Antibody Fv variants against centipede phospholipase A2 SSD1043

This site on phospholipase A2 SSD1043 from Scolopendra dehaani sets two kinds of chemistry side by side. A helix presents aromatic and aliphatic side chains, while a nearby loop and strand present carboxylates, a histidine and polar backbone. An antibody has to cover the greasy part while offering partners to polar groups that would otherwise be satisfied by water.

Target sequence: SLANFFFMTLTAAKRSPQEYDGYGNYCGWGGEGTPVDSIDRCCQVHDNCYGTVNENECGHYIRNVKLIDYDWHMEGTEIVCDPKDDACGRALCKCDKDIIDCFNENDKDYNPEYNKVIG

Starting Fv: VH: QVQLVQSGAEVKKPGASVKVSCKASGYTSTINFINWMRQAPGQGLEWMGYIYLDSGFKTYADKFQGRVTFTLDTSISTAYMELSRLRSDDTAVYYCARMSPVLPQGLPYVDIWGQGTLVTVSS VL: DVVMTQSPLSLPVTLGQPASISCRSSQSLLSSNGTDRLHWYLQKPGQSPQLLIYLGSNRYSGVPDRFSGSGSGTDFTLKISRVEAEDVGVYYCMQSRPVSWTFGQGTKLEIK

Modelled complex:
Amino acid sequence: SLANFFFMTLTAAKRSPQEYDGYGNYCGWGGEGTPVDSIDRCCQVHDNCYGTVNENECGHYIRNVKLIDYDWHMEGTEIVCDPKDDACGRALCKCDKDIIDCFNENDKDYNPEYNKVIG
Amino acid sequence: QVQLVQSGAEVKKPGASVKVSCKASGYTSTINFINWMRQAPGQGLEWMGYIYLDSGFKTYADKFQGRVTFTLDTSISTAYMELSRLRSDDTAVYYCARMSPVLPQGLPYVDIWGQGTLVTVSS
Amino acid sequence: DVVMTQSPLSLPVTLGQPASISCRSSQSLLSSNGTDRLHWYLQKPGQSPQLLIYLGSNRYSGVPDRFSGSGSGTDFTLKISRVEAEDVGVYYCMQSRPVSWTFGQGTKLEIK
Repeated sequence: SLANFFFMTLTAAKRSPQEYDGYGNYCGWGGEGTPVDSIDRCCQVHDNCYGTVNENECGHYIRNVKLIDYDWHMEGTEIVCDPKDDACGRALCKCDKDIIDCFNENDKDYNPEYNKVIG
Repeated sequence: QVQLVQSGAEVKKPGASVKVSCKASGYTSTINFINWMRQAPGQGLEWMGYIYLDSGFKTYADKFQGRVTFTLDTSISTAYMELSRLRSDDTAVYYCARMSPVLPQGLPYVDIWGQGTLVTVSS
Repeated sequence: DVVMTQSPLSLPVTLGQPASISCRSSQSLLSSNGTDRLHWYLQKPGQSPQLLIYLGSNRYSGVPDRFSGSGSGTDFTLKISRVEAEDVGVYYCMQSRPVSWTFGQGTKLEIK
């Protein structure tokens, strides 16, 4: 869920969630066009990940994938998805883990000028 | 020490709205989330949702989705809960509470509660 | 939503005697790192709730050591080793999964 993702970001990302929300063309709201940098590419991949998971692992759910709960924890600095979740939960957790890992790996490229304030 | 002080009791008619305030005092830099709960007379506690103070990220309990709005005014360290289209069964004491720090475990709970605000809905 | 069921709902206790309150959840509250998302609160007459036990068994600051929490997964217990007059009130368990929080119905502890 977005709540799971929010707490995962608070816990594991190098920056706060609001620094990513509204960044570039893809972070926050759905977008189009060319990603502005590596951080924005992380968001584009994440958007695509949700799209793929929605049609496959979560395809039998009536609920929006942004409302589906999953479990995770930290082992050192690594985000670990709960292997006991169902396929949908594990896939959503993987999408969220991957974007945070991507953010952290590309943190040197973060440019505050690309963060558009979303009111 | 951290304290949460809520606005005073309110009497409303069905169909109206109510806005309850929750002002944080003390070491307010340790407050990251405000939760809202309510308790009807003689009944148990019911969770309404939470708001993250730094970004305004919100989660509303399903029962209140579409009727409740959480807002904040960071300049005065105050969170607000507004409940619209009031019914008589919304009569309750409304509480705000601080969510404890969740790092590094991501496991939230509440520790400090406001004094409560009685909202009475009657015709 | 996760349903939280407390028993008993009413608990008369003699001063100085032990007390025990049970809480059962409809789903496991055990997180993937082995920590339970279960908390205990006391609401004294006319007061706001106050935290006693967080994350299964951790005693909150200032809470006397006669209070203890145990259990895991779906079954949890709050114990008071020797009940004192100031322990009167309603005890609630609460689960805190990030998408939705729920409370038990409450257990009213009274001195008989």

Every structure and every effect on binding described here is a computational prediction, not a measurement. HC and LC mark the antibody's heavy and light chains, numbered sequentially along each sequence shown. Each mutant is made from, and compared with, the best design so far, called the incumbent.

In the starting model, HC F33, Y50, M99, V102 and P108 gather with LC P98 around F7 of the target helix. HC F33 and Y52 cover target F6 and L10, and HC F57 lies against target A3 and F6. On the polar side, LC S32 hydrogen bonds to target D71, W72 and H73, while LC R37 and R97 form salt bridges with target D71 and D69, respectively.

HC Y50->V / HC F57->W is predicted to be severely damaging. In the incumbent these CDR-H2 rings rest on the target helix, the tyrosine on F7 and the phenylalanine on A3 and F6. The mutant cannot be placed reliably on the target, so its contacts are unknown. Valine may leave a gap and tryptophan may crowd the helix, but the two effects cannot be separated.

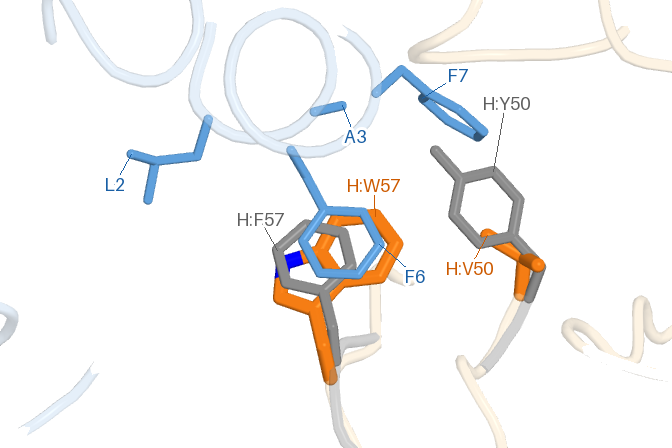
HC Y50->V / HC F57->W laid onto the incumbent's pose, with old side chains in gray, new ones in orange and target L2, A3, F6 and F7 in blue. Each close-up shows one of several predicted models, with close polar atoms joined by dashes; the description keeps to bonds found in a majority of the models.

With HC M99->H / LC V99->H, predicted binding is essentially unchanged. HC H99 only grazes target F7, where methionine was packed. LC H99 trades valine's packing on target D69 for a backbone hydrogen bond to it and reaches target L67. Nearby, LC P98 picks up target A3, but LC R97 loses its salt bridge to target D69. Gains and losses plausibly cancel, and the starting design remains the incumbent.

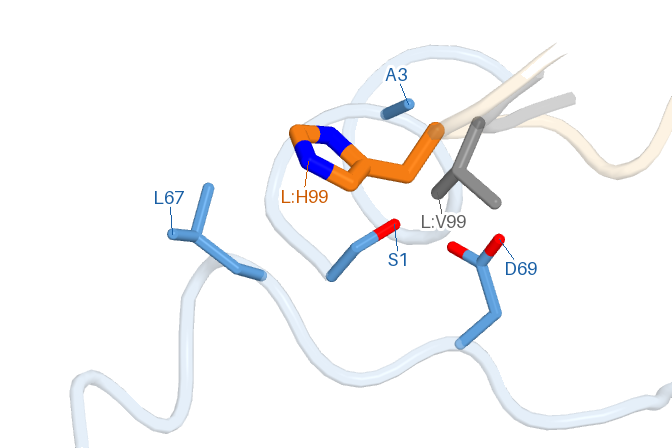
LC V99->H with target S1, A3, L67 and D69.

For HC F57->I / LC N33->P, computed binding goes down steeply. The swaps remove a ring from target A3 and F6 and an asparagine from target H73, and no dependable pose results. Isoleucine lacks a flat aromatic face, and proline restricts the CDR-L1 backbone, so either could be responsible.

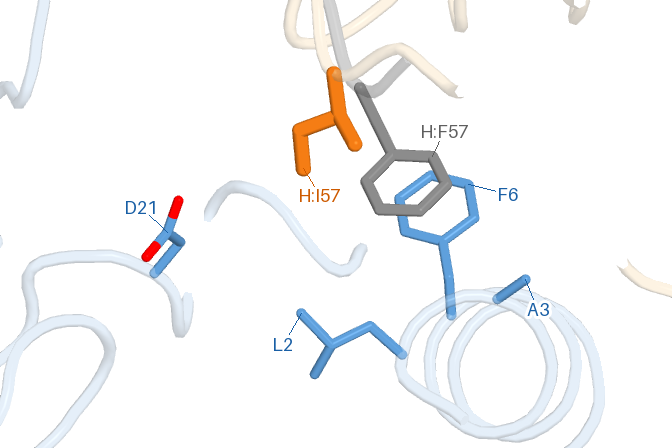
HC F57->I laid onto the incumbent's pose, near target L2, A3, F6 and D21.

LC P98->V makes the modelled interaction far weaker. This CDR-L3 proline sits against target F7, and with valine the complex has no well-defined arrangement. Since valine is also small and nonpolar, the position probably depends on the shape of the proline ring or on the turn it imposes on the loop.

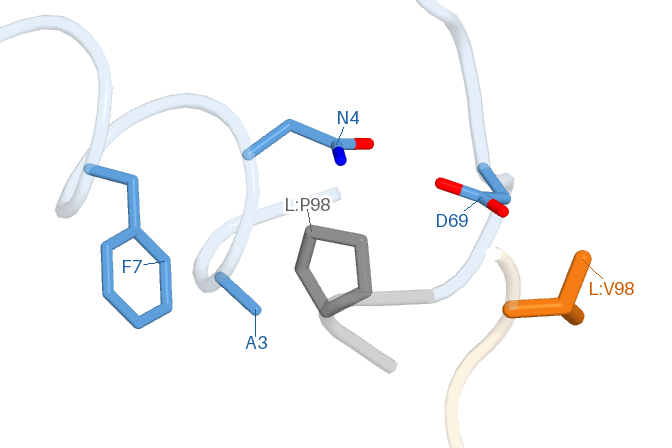
LC P98->V overlaid on the incumbent's pose, with target A3, N4, F7 and D69.

HC P104->D / LC W101->F is predicted to be advantageous, and this mutant becomes the incumbent. HC P104, in CDR-H3, only brushes target T11 and M74, and the aspartate makes no persistent contact. Neither aromatic residue at LC 101 steadily touches the target. The contacts do not explain the gain, and neither swap can be credited alone.

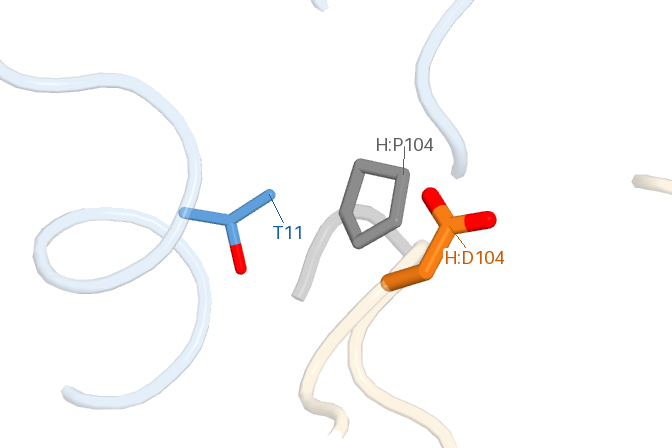
HC P104->D beside target T11.

With HC Y109->W / LC P98->V, predicted binding is greatly reduced. HC Y109 has no lasting target contact in the incumbent, whereas LC P98 lies on target F7. Again the mutant yields no trustworthy pose. The proline swap was very damaging by itself and could account for this result, leaving the effect of the tryptophan unknown.

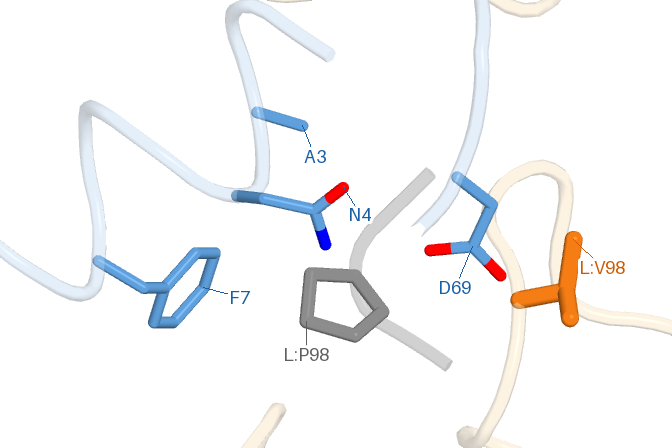
LC P98->V from this double mutant, laid onto the incumbent's pose with target A3, N4, F7 and D69.

HC Y50->K sends computed binding sharply down. The tyrosine packs against target F7, and the lysine mutant cannot be positioned with any confidence. A likely reason is that a flexible, charged chain replaces a broad ring poorly, and burying its charge beside a phenylalanine would carry a desolvation cost.

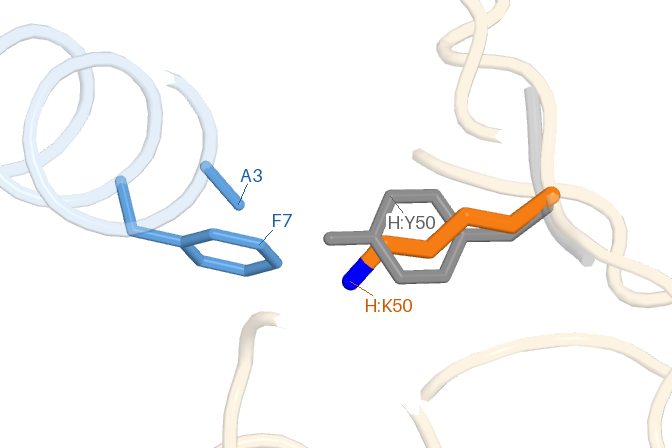
HC Y50->K placed on the incumbent's pose, next to target A3 and F7.

After LC N33->G, the modelled interaction gets stronger, and the swap is carried forward. Asparagine packs against target H73, which glycine hardly reaches, while in CDR-H3 the backbone of HC G106 gains a hydrogen bond to target T11. Glycine allows backbone angles that are costly for most residues, so CDR-L1 may settle more comfortably despite the smaller local contact.

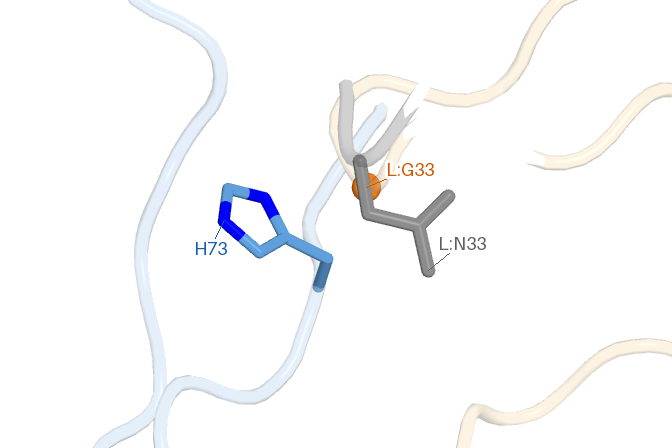
LC N33->G beside target H73.

With HC D54->Q / HC V102->I, predicted binding is improved, and both swaps enter the incumbent. HC D54 only skims target Q18, whereas the longer, neutral glutamine hydrogen bonds to it. HC V102 has by this stage no steady hold on the target, and isoleucine, one carbon larger, packs against target F7 and L10. The bond from HC G106 to target T11 is lost. Extra reach plausibly helps at both positions, though their shares are unresolved.

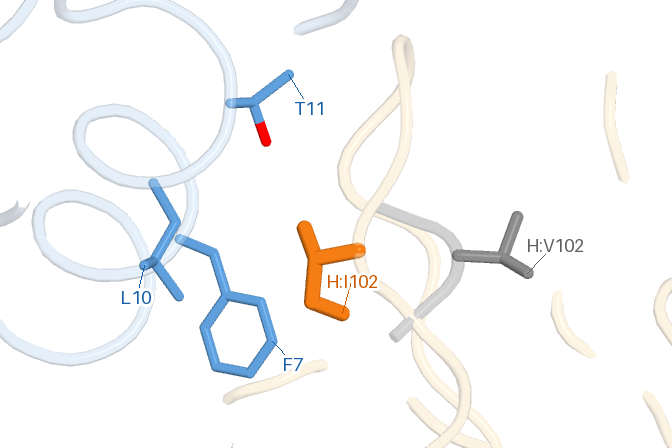
HC V102->I with target F7, L10 and T11.

HC F33->Y is predicted to be highly damaging. The CDR-H1 phenylalanine spans target F6, F7 and L10, but tyrosine keeps only F7. The sole chemical difference is a hydroxyl, which suggests that this nonpolar patch has no room for it, or no partner to repay its removal from water.

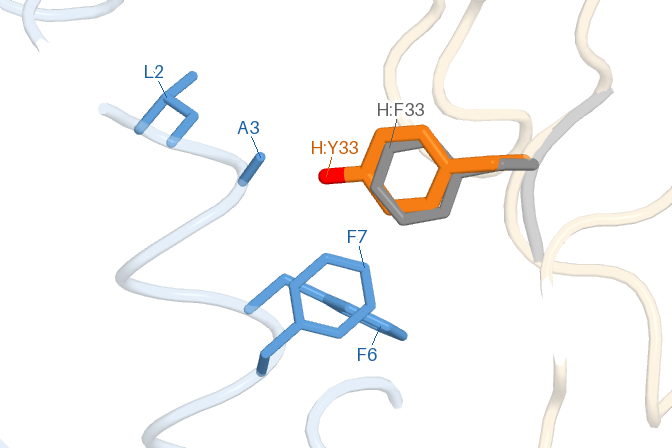
HC F33->Y, with the incumbent laid onto the mutant's pose and target L2, A3, F6 and F7 drawn.

LC S31->R / LC R97->Y leaves the modelled interaction much weaker. Where serine scarcely meets target D71, LC R31 packs against it, forms a salt bridge with it and hydrogen bonds to the backbone of target W72. LC Y97 rests on target D69 and bonds to the backbone of target Y70, but the salt bridge to D69 is gone. Losing that charge pair may outweigh the new contacts, although the added arginine could carry a cost of its own.

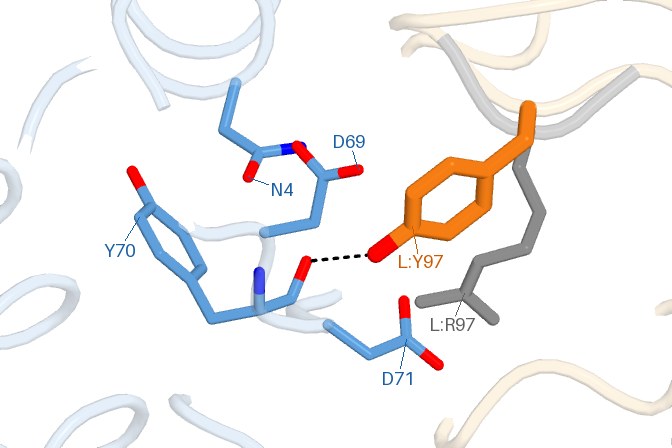
LC R97->Y among target N4, D69, Y70 and D71.

With LC G33->N, computed binding goes down. The restored asparagine packs against target H73 again, and HC L103 gains contact with target F7. These added contacts do not explain the loss, but the result agrees with the earlier comparison at this position and supports a backbone preference for glycine, which stays.

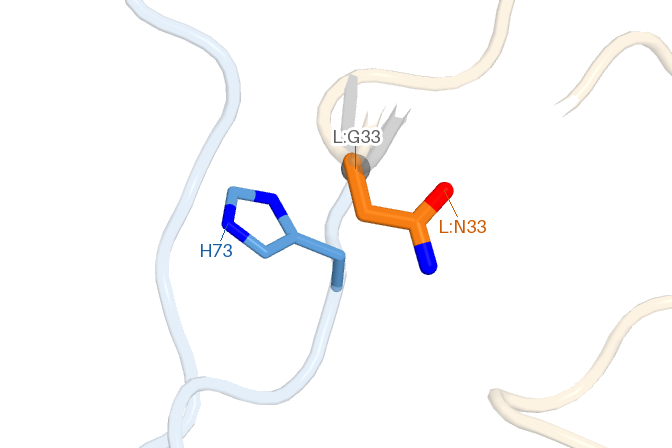
LC G33->N beside target H73.

For LC S32->N, predicted binding is reduced. Asparagine keeps the backbone bond to target D71, the bond to target H73 and the packing on H73 and D82. It also bonds to the target backbone at H73 and V80, but only packs against target W72, whose backbone serine hydrogen bonds. The short serine hydroxyl seems to fit this strand in a way that the amide's other bonds do not replace.

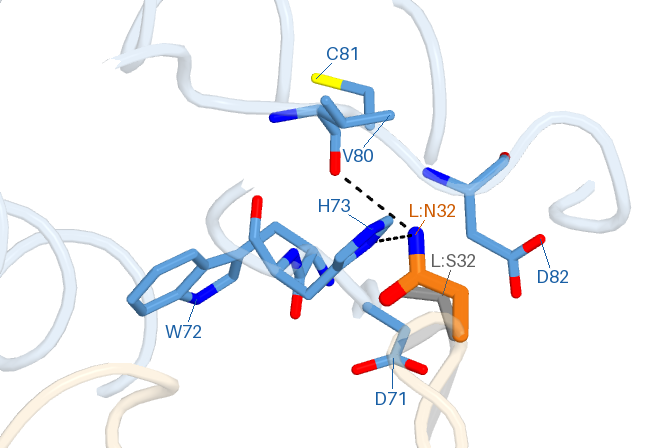
LC S32->N with target D71, W72, H73, V80, C81 and D82.

LC S32->T / LC R97->H weakens the modelled interaction. Threonine keeps the backbone bond to target D71 and packs more broadly, yet loses the hydrogen bonds to target W72 and H73. Histidine, shorter than arginine and mostly uncharged, leaves only a glancing contact with target D69 in place of the salt bridge. Either loss of polar pairing could explain the decline.

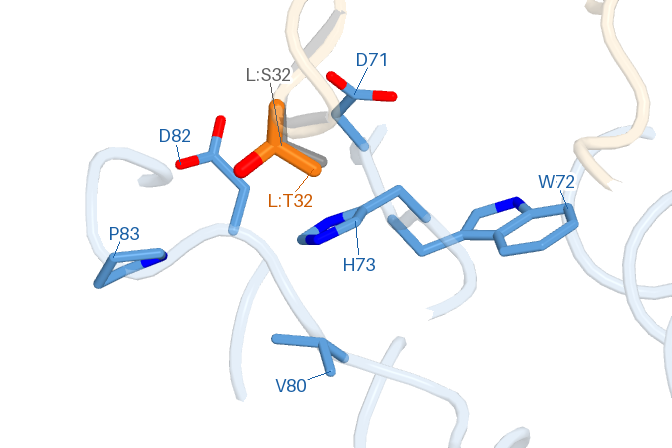
LC S32->T with target D71, W72, H73, V80, D82 and P83.

With HC Y50->F / LC L30->F, computed binding goes down a long way. HC F50 still packs against target F7, while LC F30 gives up leucine's faint contact with target D71. LC S32 loses its bonds to target D71 and W72, and HC Q105 no longer packs against target M74. The larger LC residue may displace CDR-L1, but a role for the missing tyrosine hydroxyl cannot be excluded.

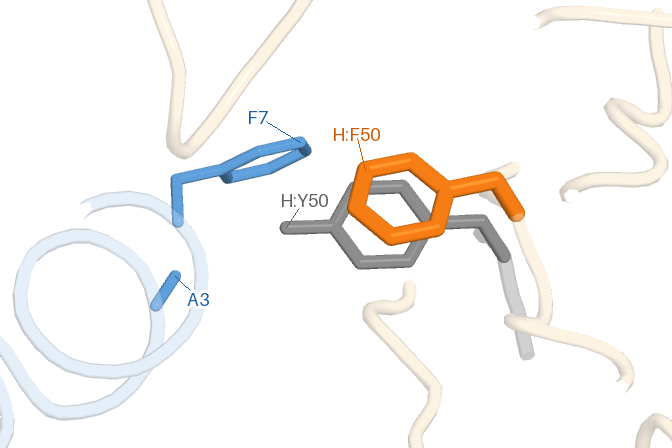
HC Y50->F next to target A3 and F7.

HC Y52->L / LC R97->F is predicted to be very damaging. Leucine holds target F6 but lets go of L10, and phenylalanine finds no stable contact where arginine paired with target D69. The antibody also moves on the target, so that HC Y50 leaves target F7 and HC F57 leaves target A3 and F6. Both sides of the interface are altered, and the damage cannot be assigned to one swap.

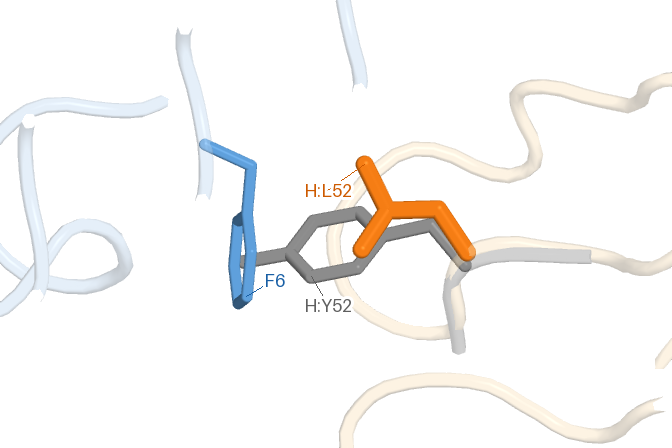
HC Y52->L near target F6, with the incumbent laid onto the mutant's pose.

After HC Y50->L, the modelled interaction gets far weaker. Leucine hardly reaches target F7, and the binding orientation changes. HC F57 loses target L2, HC Q105 loses its packing on target M74, and LC S32 loses its bond to the backbone of target W72. Together with the lysine result, this suggests that the position needs the reach and shape of a ring, and that being nonpolar is not enough.

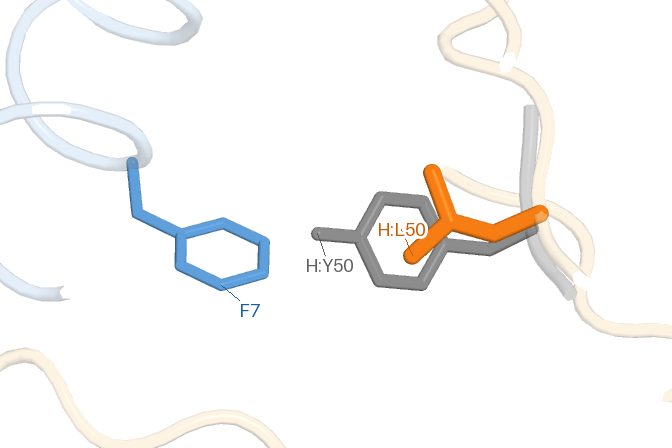
HC Y50->L near target F7, with the incumbent laid onto the mutant's pose.

The best design of the series carries HC D54->Q / HC V102->I / HC P104->D / LC N33->G / LC W101->F. Its predicted binding is greatly improved over the start, and its interface is modelled with confidence.

Final Fv: VH: QVQLVQSGAEVKKPGASVKVSCKASGYTSTINFINWMRQAPGQGLEWMGYIYLQSGFKTYADKFQGRVTFTLDTSISTAYMELSRLRSDDTAVYYCARMSPILDQGLPYVDIWGQGTLVTVSS VL: DVVMTQSPLSLPVTLGQPASISCRSSQSLLSSGGTDRLHWYLQKPGQSPQLLIYLGSNRYSGVPDRFSGSGSGTDFTLKISRVEAEDVGVYYCMQSRPVSFTFGQGTKLEIK

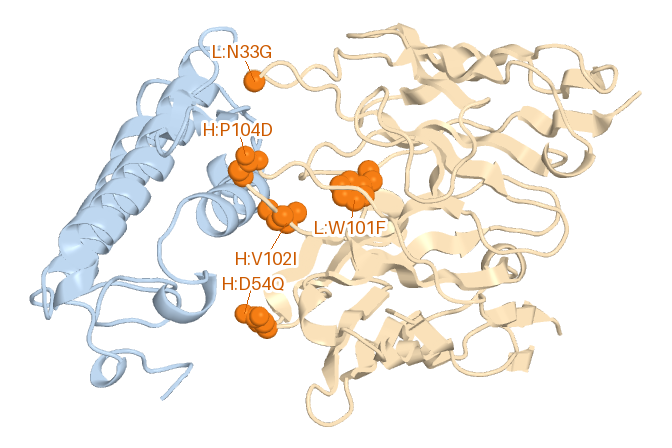
The whole final complex, with the target in pale blue, the antibody in pale orange and side chains that differ from the start as orange spheres.

Over target F6, F7 and L10, the predictions favor a closely fitted, largely nonpolar cover. Single swaps support phenylalanine at HC 33, tyrosine at HC 50 and proline at LC 98. The rings of HC Y52 and F57 and the nonpolar side chains of HC M99, I102 and P108 complete the cover, though none is tested alone. Isoleucine at HC 102 is favored jointly with glutamine at HC 54, which reaches target Q18. HC D104 and LC F101 are also favored as a pair, without steady target contact.

Along target D69 to H73, the predictions favor precisely placed polar groups: serine at LC 32 for the strand, glycine beside it at LC 33, and arginines at LC 37 and 97 facing the aspartates. The case for the arginines is less direct, since LC R37 is never varied, LC R97 changes only alongside other swaps, and one tolerated mutant loses the bridge to target D69.

The swaps to avoid, on these predictions, are those that add a hydroxyl at HC 33, remove the ring at HC 50, replace the proline at LC 98, or enlarge LC 32 or 33. Additional contacts are a poor guide by themselves, as several mutants gain them while computed binding goes down.